# A minibinder against a bacterial peptidase M15B domain-containing protein

Target, a peptidase M15B domain-containing protein: MTRTTLAAWRAMRAAARNDSIELQLVSAYRSVAYQCDVIERKLAAGRSIDEILRVNAPPGHSEHHTGRALDLTSPGVEALTEAFETTDAFAWLSRRAEAFGFALSYPRDNPEGIDYEPWHWARHANPA

Starting minibinder: QDDNYDALYYIRQFEVKGEVYDAMIEEKDGKYSAYLEKLSDNNEYIEIPFEYKLDPNKLYTYDEIMAALDKIAAKAKKELQ

All structures here were generated by modelling, and their effects on binding were computed rather than measured.

## The binder's sheet and helix

The first binder mutant, p.Ala7Tyr/p.Leu8Thr/p.Val20Trp/p.Glu37Ile, was predicted to weaken binding greatly relative to the starting design. Binder Tyr7 gained packing against target Arg3, and Trp20 stayed peripheral, but Thr8 gave up leucine's contact with target Thr2. Ile37 could not replace glutamate's salt bridge to target Arg10, and binder Asp6 and Asp22 lost their bridges to target Arg3 and Arg10, respectively. The added packing probably could not repay these losses, and the starting design remained the incumbent.

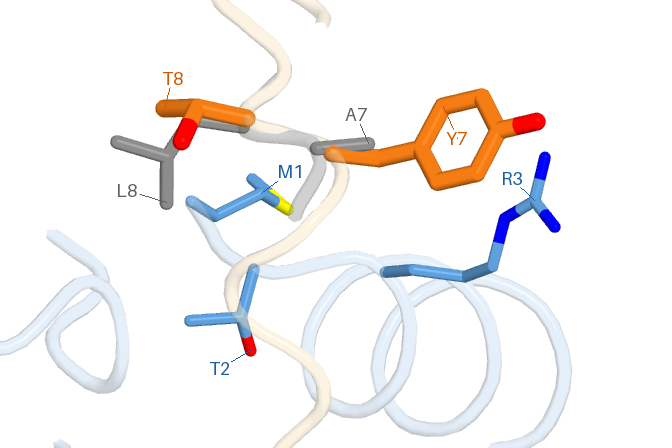
Binder substitutions p.Ala7Tyr/p.Leu8Thr beside target Met1, Thr2 and Arg3, with old side chains gray, new ones orange and target residues blue. Only one of the repeated predictions is pictured each time, with dashes for its possible hydrogen bonds; the text goes by what most predictions agree on, which may be fewer bonds.

Binding was predicted to strengthen with p.Asp2Gly/p.Met24Tyr/p.Asp63Ile. In the binder's N-terminal loop, Gly2 made a backbone hydrogen bond to target Thr4, which aspartate had only grazed. On the second strand, Tyr24 lay against target Leu6 as methionine had, while helix position 63 still had no steady partner. Binder Met66 gained packing on target Ala28, although Asp22 lost its bridge to target Arg10. No single substitution could be credited, and all three passed into the new incumbent.

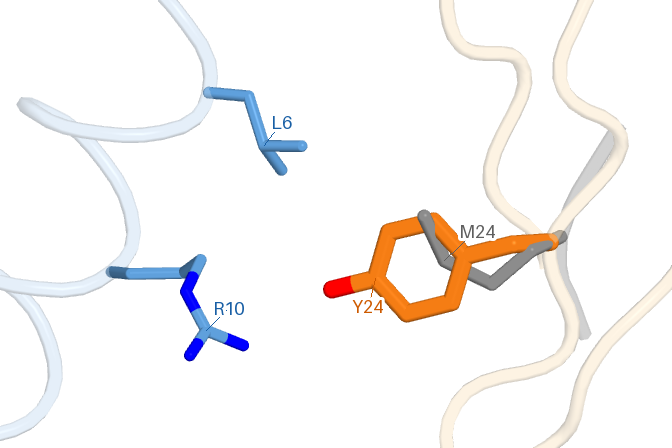
Binder p.Met24Tyr with target Leu6 and Arg10.

The mutant p.Ser40Arg/p.Tyr45Leu/p.Tyr62Met/p.Ile63Arg was predicted to strengthen binding further. In the binder's helix, Tyr62 had hardly reached the target, whereas flexible Met62 settled against target Tyr29, Arg30 and Tyr34. Binder Leu8 and Tyr10 also gained packing on target Tyr29. Arg40 kept serine's backbone hydrogen bond to target Arg17, and Leu45 kept tyrosine's packing on target Arg10 without its hydrogen bond. The broader packing plausibly outweighed placing Arg63 near the like charge of target Arg41. All four substitutions were carried forward as the incumbent.

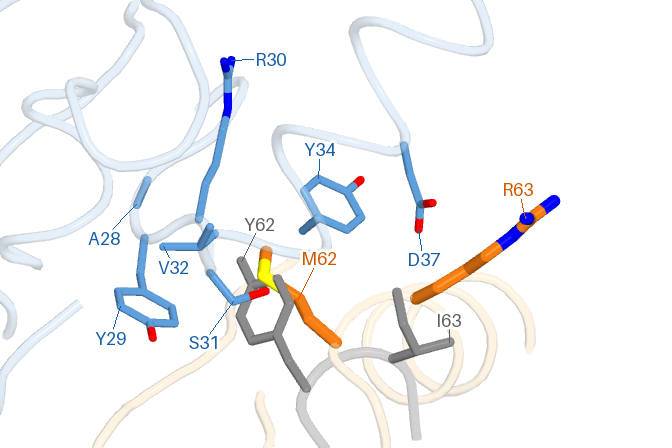
Binder p.Tyr62Met/p.Ile63Arg with target Ala28, Tyr29, Arg30, Tyr34 and Asp37.

## Around target Tyr29 and the arginine-rich helix

A large predicted weakening followed p.Leu8Ile/p.Arg40Ile/p.Met66Ile, and no reliable bound arrangement emerged. In the incumbent, binder Leu8 had rested on target Thr2 and Tyr29, Met66 on target Tyr34, and the Arg40 backbone had bonded to target Arg17. Isoleucine is hydrophobic, but it branches close to the backbone and may have fitted these sites poorly. The incumbent was kept.

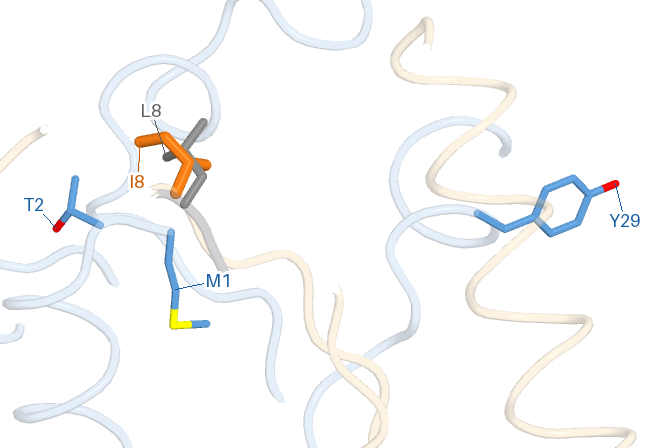
Binder p.Leu8Ile with target Met1, Thr2 and Tyr29.

With p.Lys28Arg/p.Arg40Glu/p.Arg63Tyr, binding was predicted to weaken sharply, so the incumbent stayed. Binder positions 28 and 63 no longer put positive charge near target Arg3 and Arg41, but neither found a new partner. Glu40 preserved the backbone bond to target Arg17. The cost may have arisen elsewhere, since binder Leu8 left target Tyr29, Gln13 lost its hydrogen bond to the target Leu23 backbone, and Asp22 lost the bridge to target Arg10 that the incumbent had recovered.

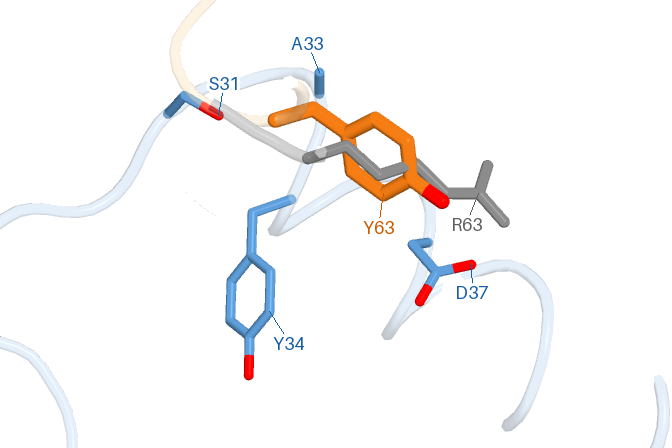
Binder p.Arg63Tyr with target Ser31, Ala33, Tyr34 and Asp37.

The combination p.Tyr9Leu/p.Gln13Met/p.Asp41Trp/p.Met66Leu was predicted to weaken binding severely and was set aside without a dependable pose. Binder Tyr9 had hydrogen-bonded to target Arg3 and packed on target Arg3 and Leu6, while Gln13 had bonded to target Arg13 and the target Leu23 backbone. Leucine and methionine lack the polar groups for such side-chain bonds. Changing the binder's peripheral Asp41, or Met66 against target Tyr34, may also have contributed.

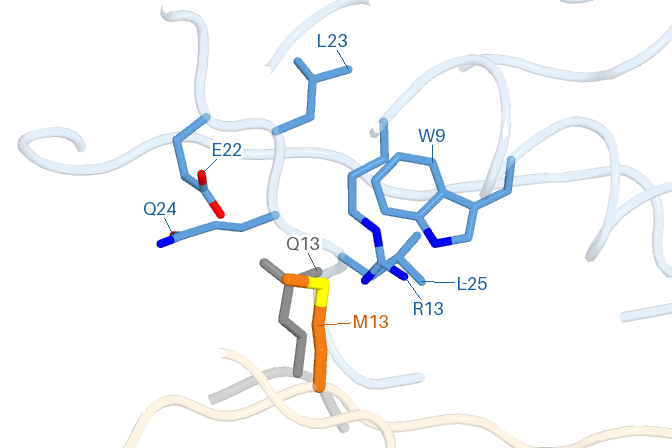
Binder p.Gln13Met with target Trp9, Arg13, Leu23 and Gln24.

For p.Gly2Val/p.Val20Ala/p.Arg40Asn/p.Leu45Arg, the prediction was a large weakening of binding, again without a trustworthy placement. Binder Gly2 and Val20 had been marginal in the incumbent, and Arg40 had bonded through its backbone. Leu45, on the fourth strand, had packed against target Arg10, so an arginine there could have introduced repulsion. The incumbent was unchanged.

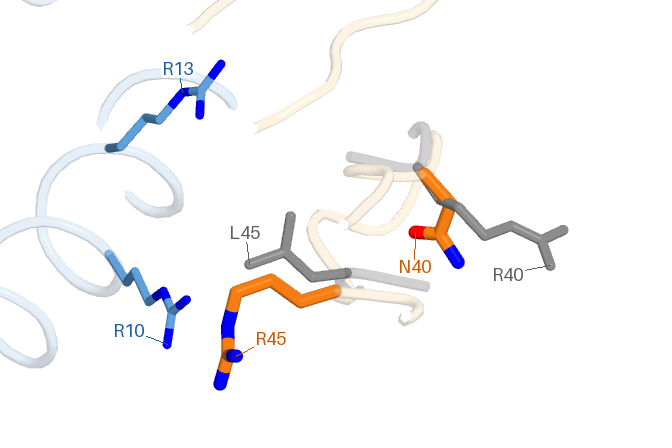
Binder p.Arg40Asn/p.Leu45Arg with target Arg10 and Arg13.

The mutant p.Tyr24Gln/p.Glu37Pro/p.Leu39Phe/p.Arg40Lys was predicted to weaken binding markedly and was discarded. Binder Gln24 gained a hydrogen bond to target Arg10, and Phe39 packed on target Arg10, Arg13 and Ala14, where leucine had covered target Arg13 and Arg17. However, Pro37 removed the salt bridge to target Arg10, and Lys40 lost the backbone bond to target Arg17. Proline lacks a backbone amide hydrogen and may have distorted the third strand. More distant contacts with target Arg3 and Tyr29 also disappeared.

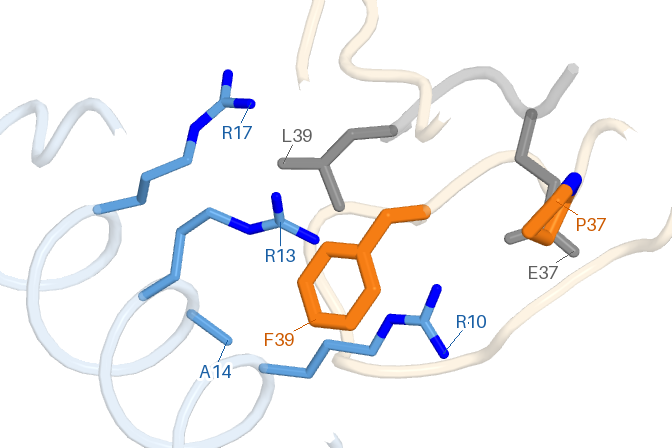
Binder p.Glu37Pro/p.Leu39Phe with target Arg10, Arg13, Ala14 and Arg17.

## The binder's N-terminal loop and the target's N-terminus

Binding was predicted to weaken with p.Asp3His/p.Tyr5His/p.Tyr9Trp, leaving the incumbent in place. Binder Asp3 had hydrogen-bonded to target Thr2 and formed salt bridges with target Arg68 and Arg123; histidine, usually uncharged, kept none of these. His5 moved its hydrogen bond from the backbone of target Thr66 to that of target His65. Trp9 retained backbone pairing with target Met1 and packing on target Arg3 and Leu6, but lacked tyrosine's hydrogen bond to target Arg3. Binder Asp6 also lost its salt bridge, making lost charge pairing a likely explanation.

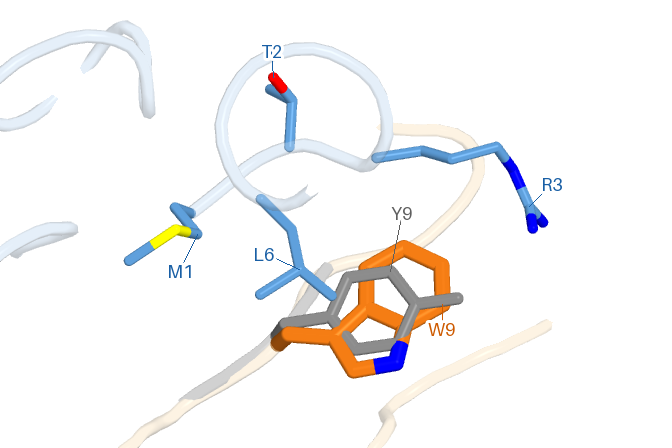
Binder p.Tyr9Trp with target Met1, Thr2, Arg3 and Leu6.

A steep predicted weakening of binding came with p.Asp3His/p.Asp6Pro/p.Arg12Lys/p.Lys28Tyr, which was not retained. Its position on the target was uncertain. It removed both binder loop aspartates that had paired with target Arg3, Arg68 and Arg123, and proline may also have constrained the loop. Binder Arg12 had only brushed target Val26, while Lys28 had sat near the like charge of target Arg3, so the lost acids seemed the likelier cause.

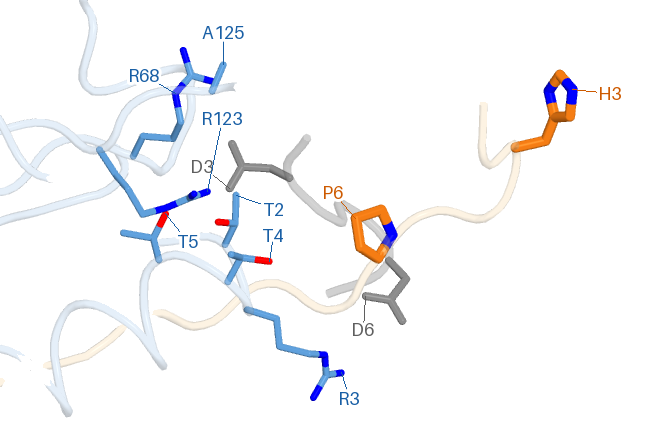
Binder p.Asp3His/p.Asp6Pro, overlaid on the incumbent's pose, with target Thr2, Arg3, Arg68 and Arg123.

The mutant p.Tyr5Phe/p.Glu37Thr/p.Asp41Asn/p.Met62Leu was predicted to weaken binding greatly, and the incumbent stood. No convincing complex was obtained, though the substitutions looked modest. Binder Phe5 lacked the hydroxyl available for bonding to the target Thr66 backbone, and Thr37 lacked the charge that had paired with target Arg10. Leu62 offered less reach than methionine toward target Tyr29 and Tyr34, and Asn41 removed another negative charge near target Arg17.

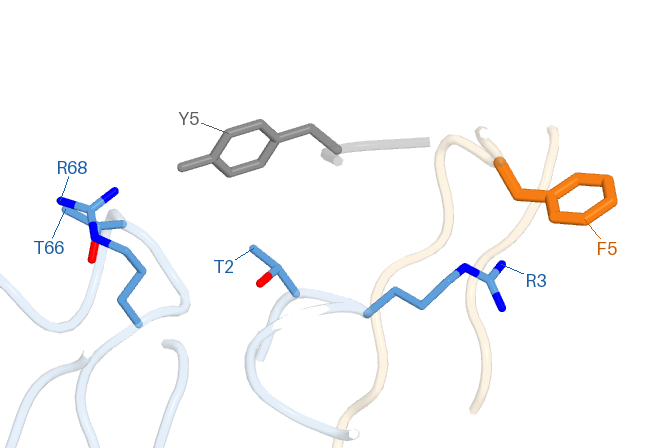
Binder p.Tyr5Phe, overlaid on the incumbent's pose, with target Thr2, Thr66 and Arg68.

With p.Tyr9Glu/p.Leu45Glu/p.Met62Tyr, predicted binding weakened drastically, and the mutant was dropped with its pose unresolved. Glutamates near target Arg3 and Arg10 might seem attractive, but binder Tyr9 and Leu45 had packed against those residues. Arginine has a hydrocarbon stem as well as a charged tip, and these positions may need to cover it. Position 62 also reverted to the tyrosine that had earlier made little contact.

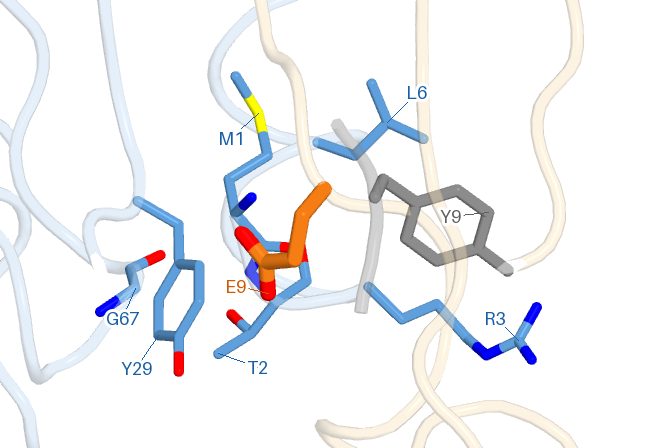
Binder p.Tyr9Glu, overlaid on the incumbent's pose, with target Met1, Arg3 and Leu6.

## The first strand and its neighbours

The set p.Tyr10Lys/p.Gln13Leu/p.Glu15Gln/p.Glu26Arg was predicted to weaken binding heavily and gave no credible pose, so the incumbent remained. It removed the binder Tyr10 ring from target Tyr29 and the Gln13 amide from beside target Arg13 and Leu23. Gln15 should have eased repulsion with target Glu22, but Arg26 put positive charge near target Arg3. These effects could not be separated.

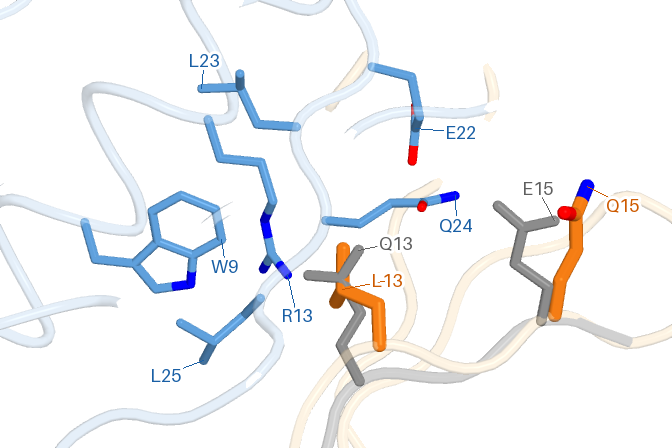
Binder p.Gln13Leu/p.Glu15Gln, overlaid on the incumbent's pose, with target Arg13, Glu22, Leu23 and Gln24.

Binding was predicted to weaken substantially with p.Gly2Asp/p.Ile11Met/p.Lys28His/p.Leu45Trp, which was also set aside. Binder Ile11 had nestled among target Met1, Leu6 and Leu25; methionine kept only the last of these and reached target Trp9 instead. Trp45 still packed on target Arg10, while Asp2 and His28 contributed little contact. Binder Tyr5 and Arg40 lost their hydrogen bonds to target Thr66 and Arg17. These shifts suggested a poorer fit but only partly explained so large an effect.

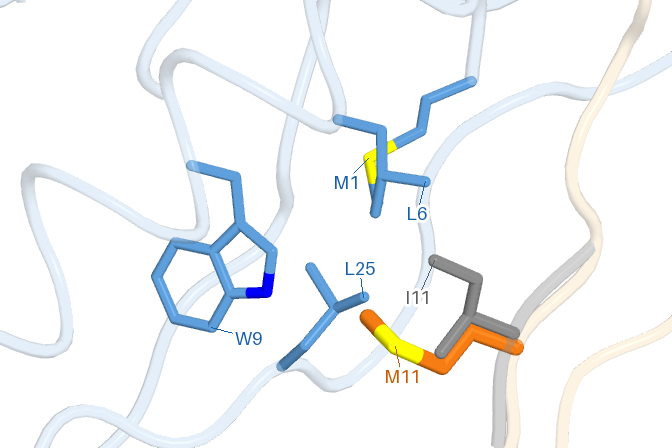
Binder p.Ile11Met with target Met1, Leu6, Trp9 and Leu25.

The mutant p.Asp3Glu/p.Leu8Tyr/p.Glu15Arg/p.Glu37Leu was predicted to weaken binding strongly. Binder Arg15 turned repulsion with target Glu22 into a salt bridge, and Tyr8 bonded to the target His64 backbone. However, the longer Glu3 bridged to target Arg123 but no longer to target Arg68, and binder positions 8 and 10 both left target Tyr29. Target Arg10 lost its bridges from binder positions 22 and 37. The new contacts apparently did not compensate, and the incumbent was kept.

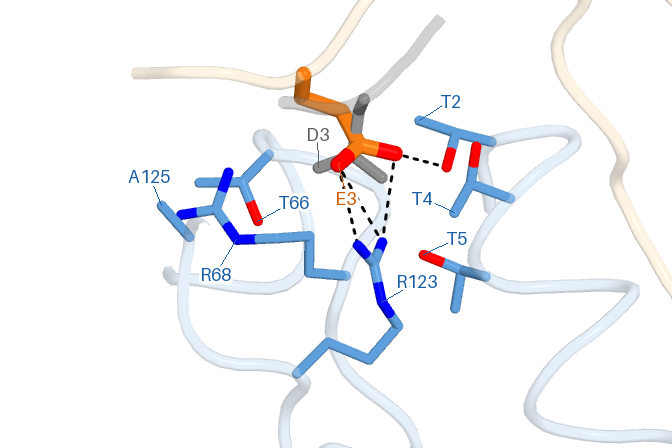
Binder p.Asp3Glu with target Thr2, Arg68 and Arg123.

For p.Tyr9Asp/p.Glu15Ile/p.Arg63Ala, a large weakening of binding was predicted, with no well-defined complex. Binder positions 15 and 63 shed charges that had faced like charges on target Glu22 and Arg41. Short, charged Asp9, though, could hardly reproduce tyrosine's packing on target Arg3 and Leu6, making it the main suspect. The incumbent stayed.

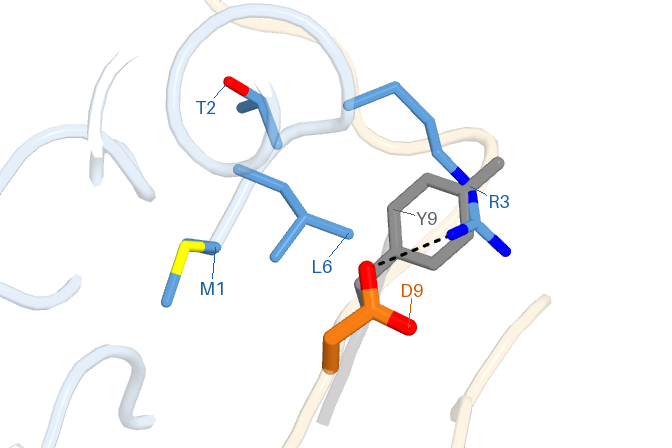
Binder p.Tyr9Asp with target Met1, Thr2, Arg3 and Leu6.

The combination p.Tyr9His/p.Tyr24Leu/p.Glu37Pro/p.Met66Trp was predicted to weaken binding severely and was not adopted. Without a reliable pose, only the old contacts offered clues. Binder His9 presented a smaller ring to target Arg3 and Leu6, Pro37 removed the acid facing target Arg10, and Trp66 added bulk near target Tyr34. Binder Tyr24 had made little contact in the incumbent.

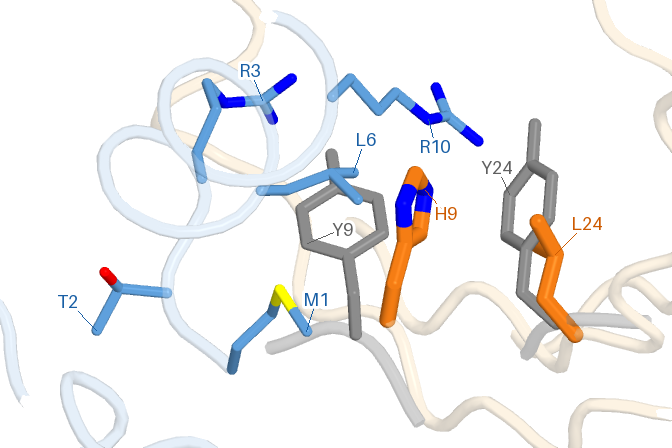
Binder p.Tyr9His/p.Tyr24Leu, overlaid on the incumbent's pose, with target Arg3, Leu6 and Arg10.

## The whole interface

The best design was the third mutant, which differed from the start by p.Asp2Gly/p.Met24Tyr/p.Ser40Arg/p.Tyr45Leu/p.Tyr62Met/p.Asp63Arg. It was predicted to strengthen binding, and its interface was modelled with confidence.

Its sequence: QGDNYDALYYIRQFEVKGEVYDAYIEEKDGKYSAYLEKLRDNNELIEIPFEYKLDPNKLYTMREIMAALDKIAAKAKKELQ

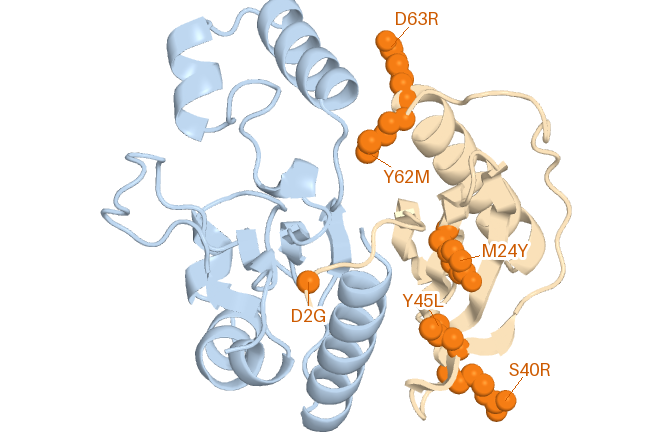
The final complex, with the target pale blue, the binder pale orange and side chains that differ from the start as orange spheres.

Because substitutions always came in groups, preferences at individual positions remained inferences. The predictions favored binder acids facing the target's arginines: Asp3 for target Arg68 and Arg123, Asp6 for target Arg3, Asp22 for target Arg10 and Arg13, and Glu37 for target Arg10. They also favored binder Tyr9, which combined packing, a hydrogen bond to target Arg3 and backbone pairing with target Met1, along with hydrogen-bonding side chains at binder Tyr5 and Gln13.

Elsewhere, the predictions favored well-fitted nonpolar surfaces: binder Ile11 against target Met1, Leu6 and Leu25, binder Leu39 and Leu45 along the target's arginine-rich helix, and binder Leu8, Tyr10, Met62 and Met66 around target Tyr29 and Tyr34. Binder position 40 contacted target Arg17 through its backbone, with no clear side-chain requirement. The predictions argued against removing the paired acids, replacing Tyr9, putting charges at packing positions or placing proline in the third strand. Relieving like-charge contacts at binder positions 15, 28 or 63 never made up for the accompanying changes.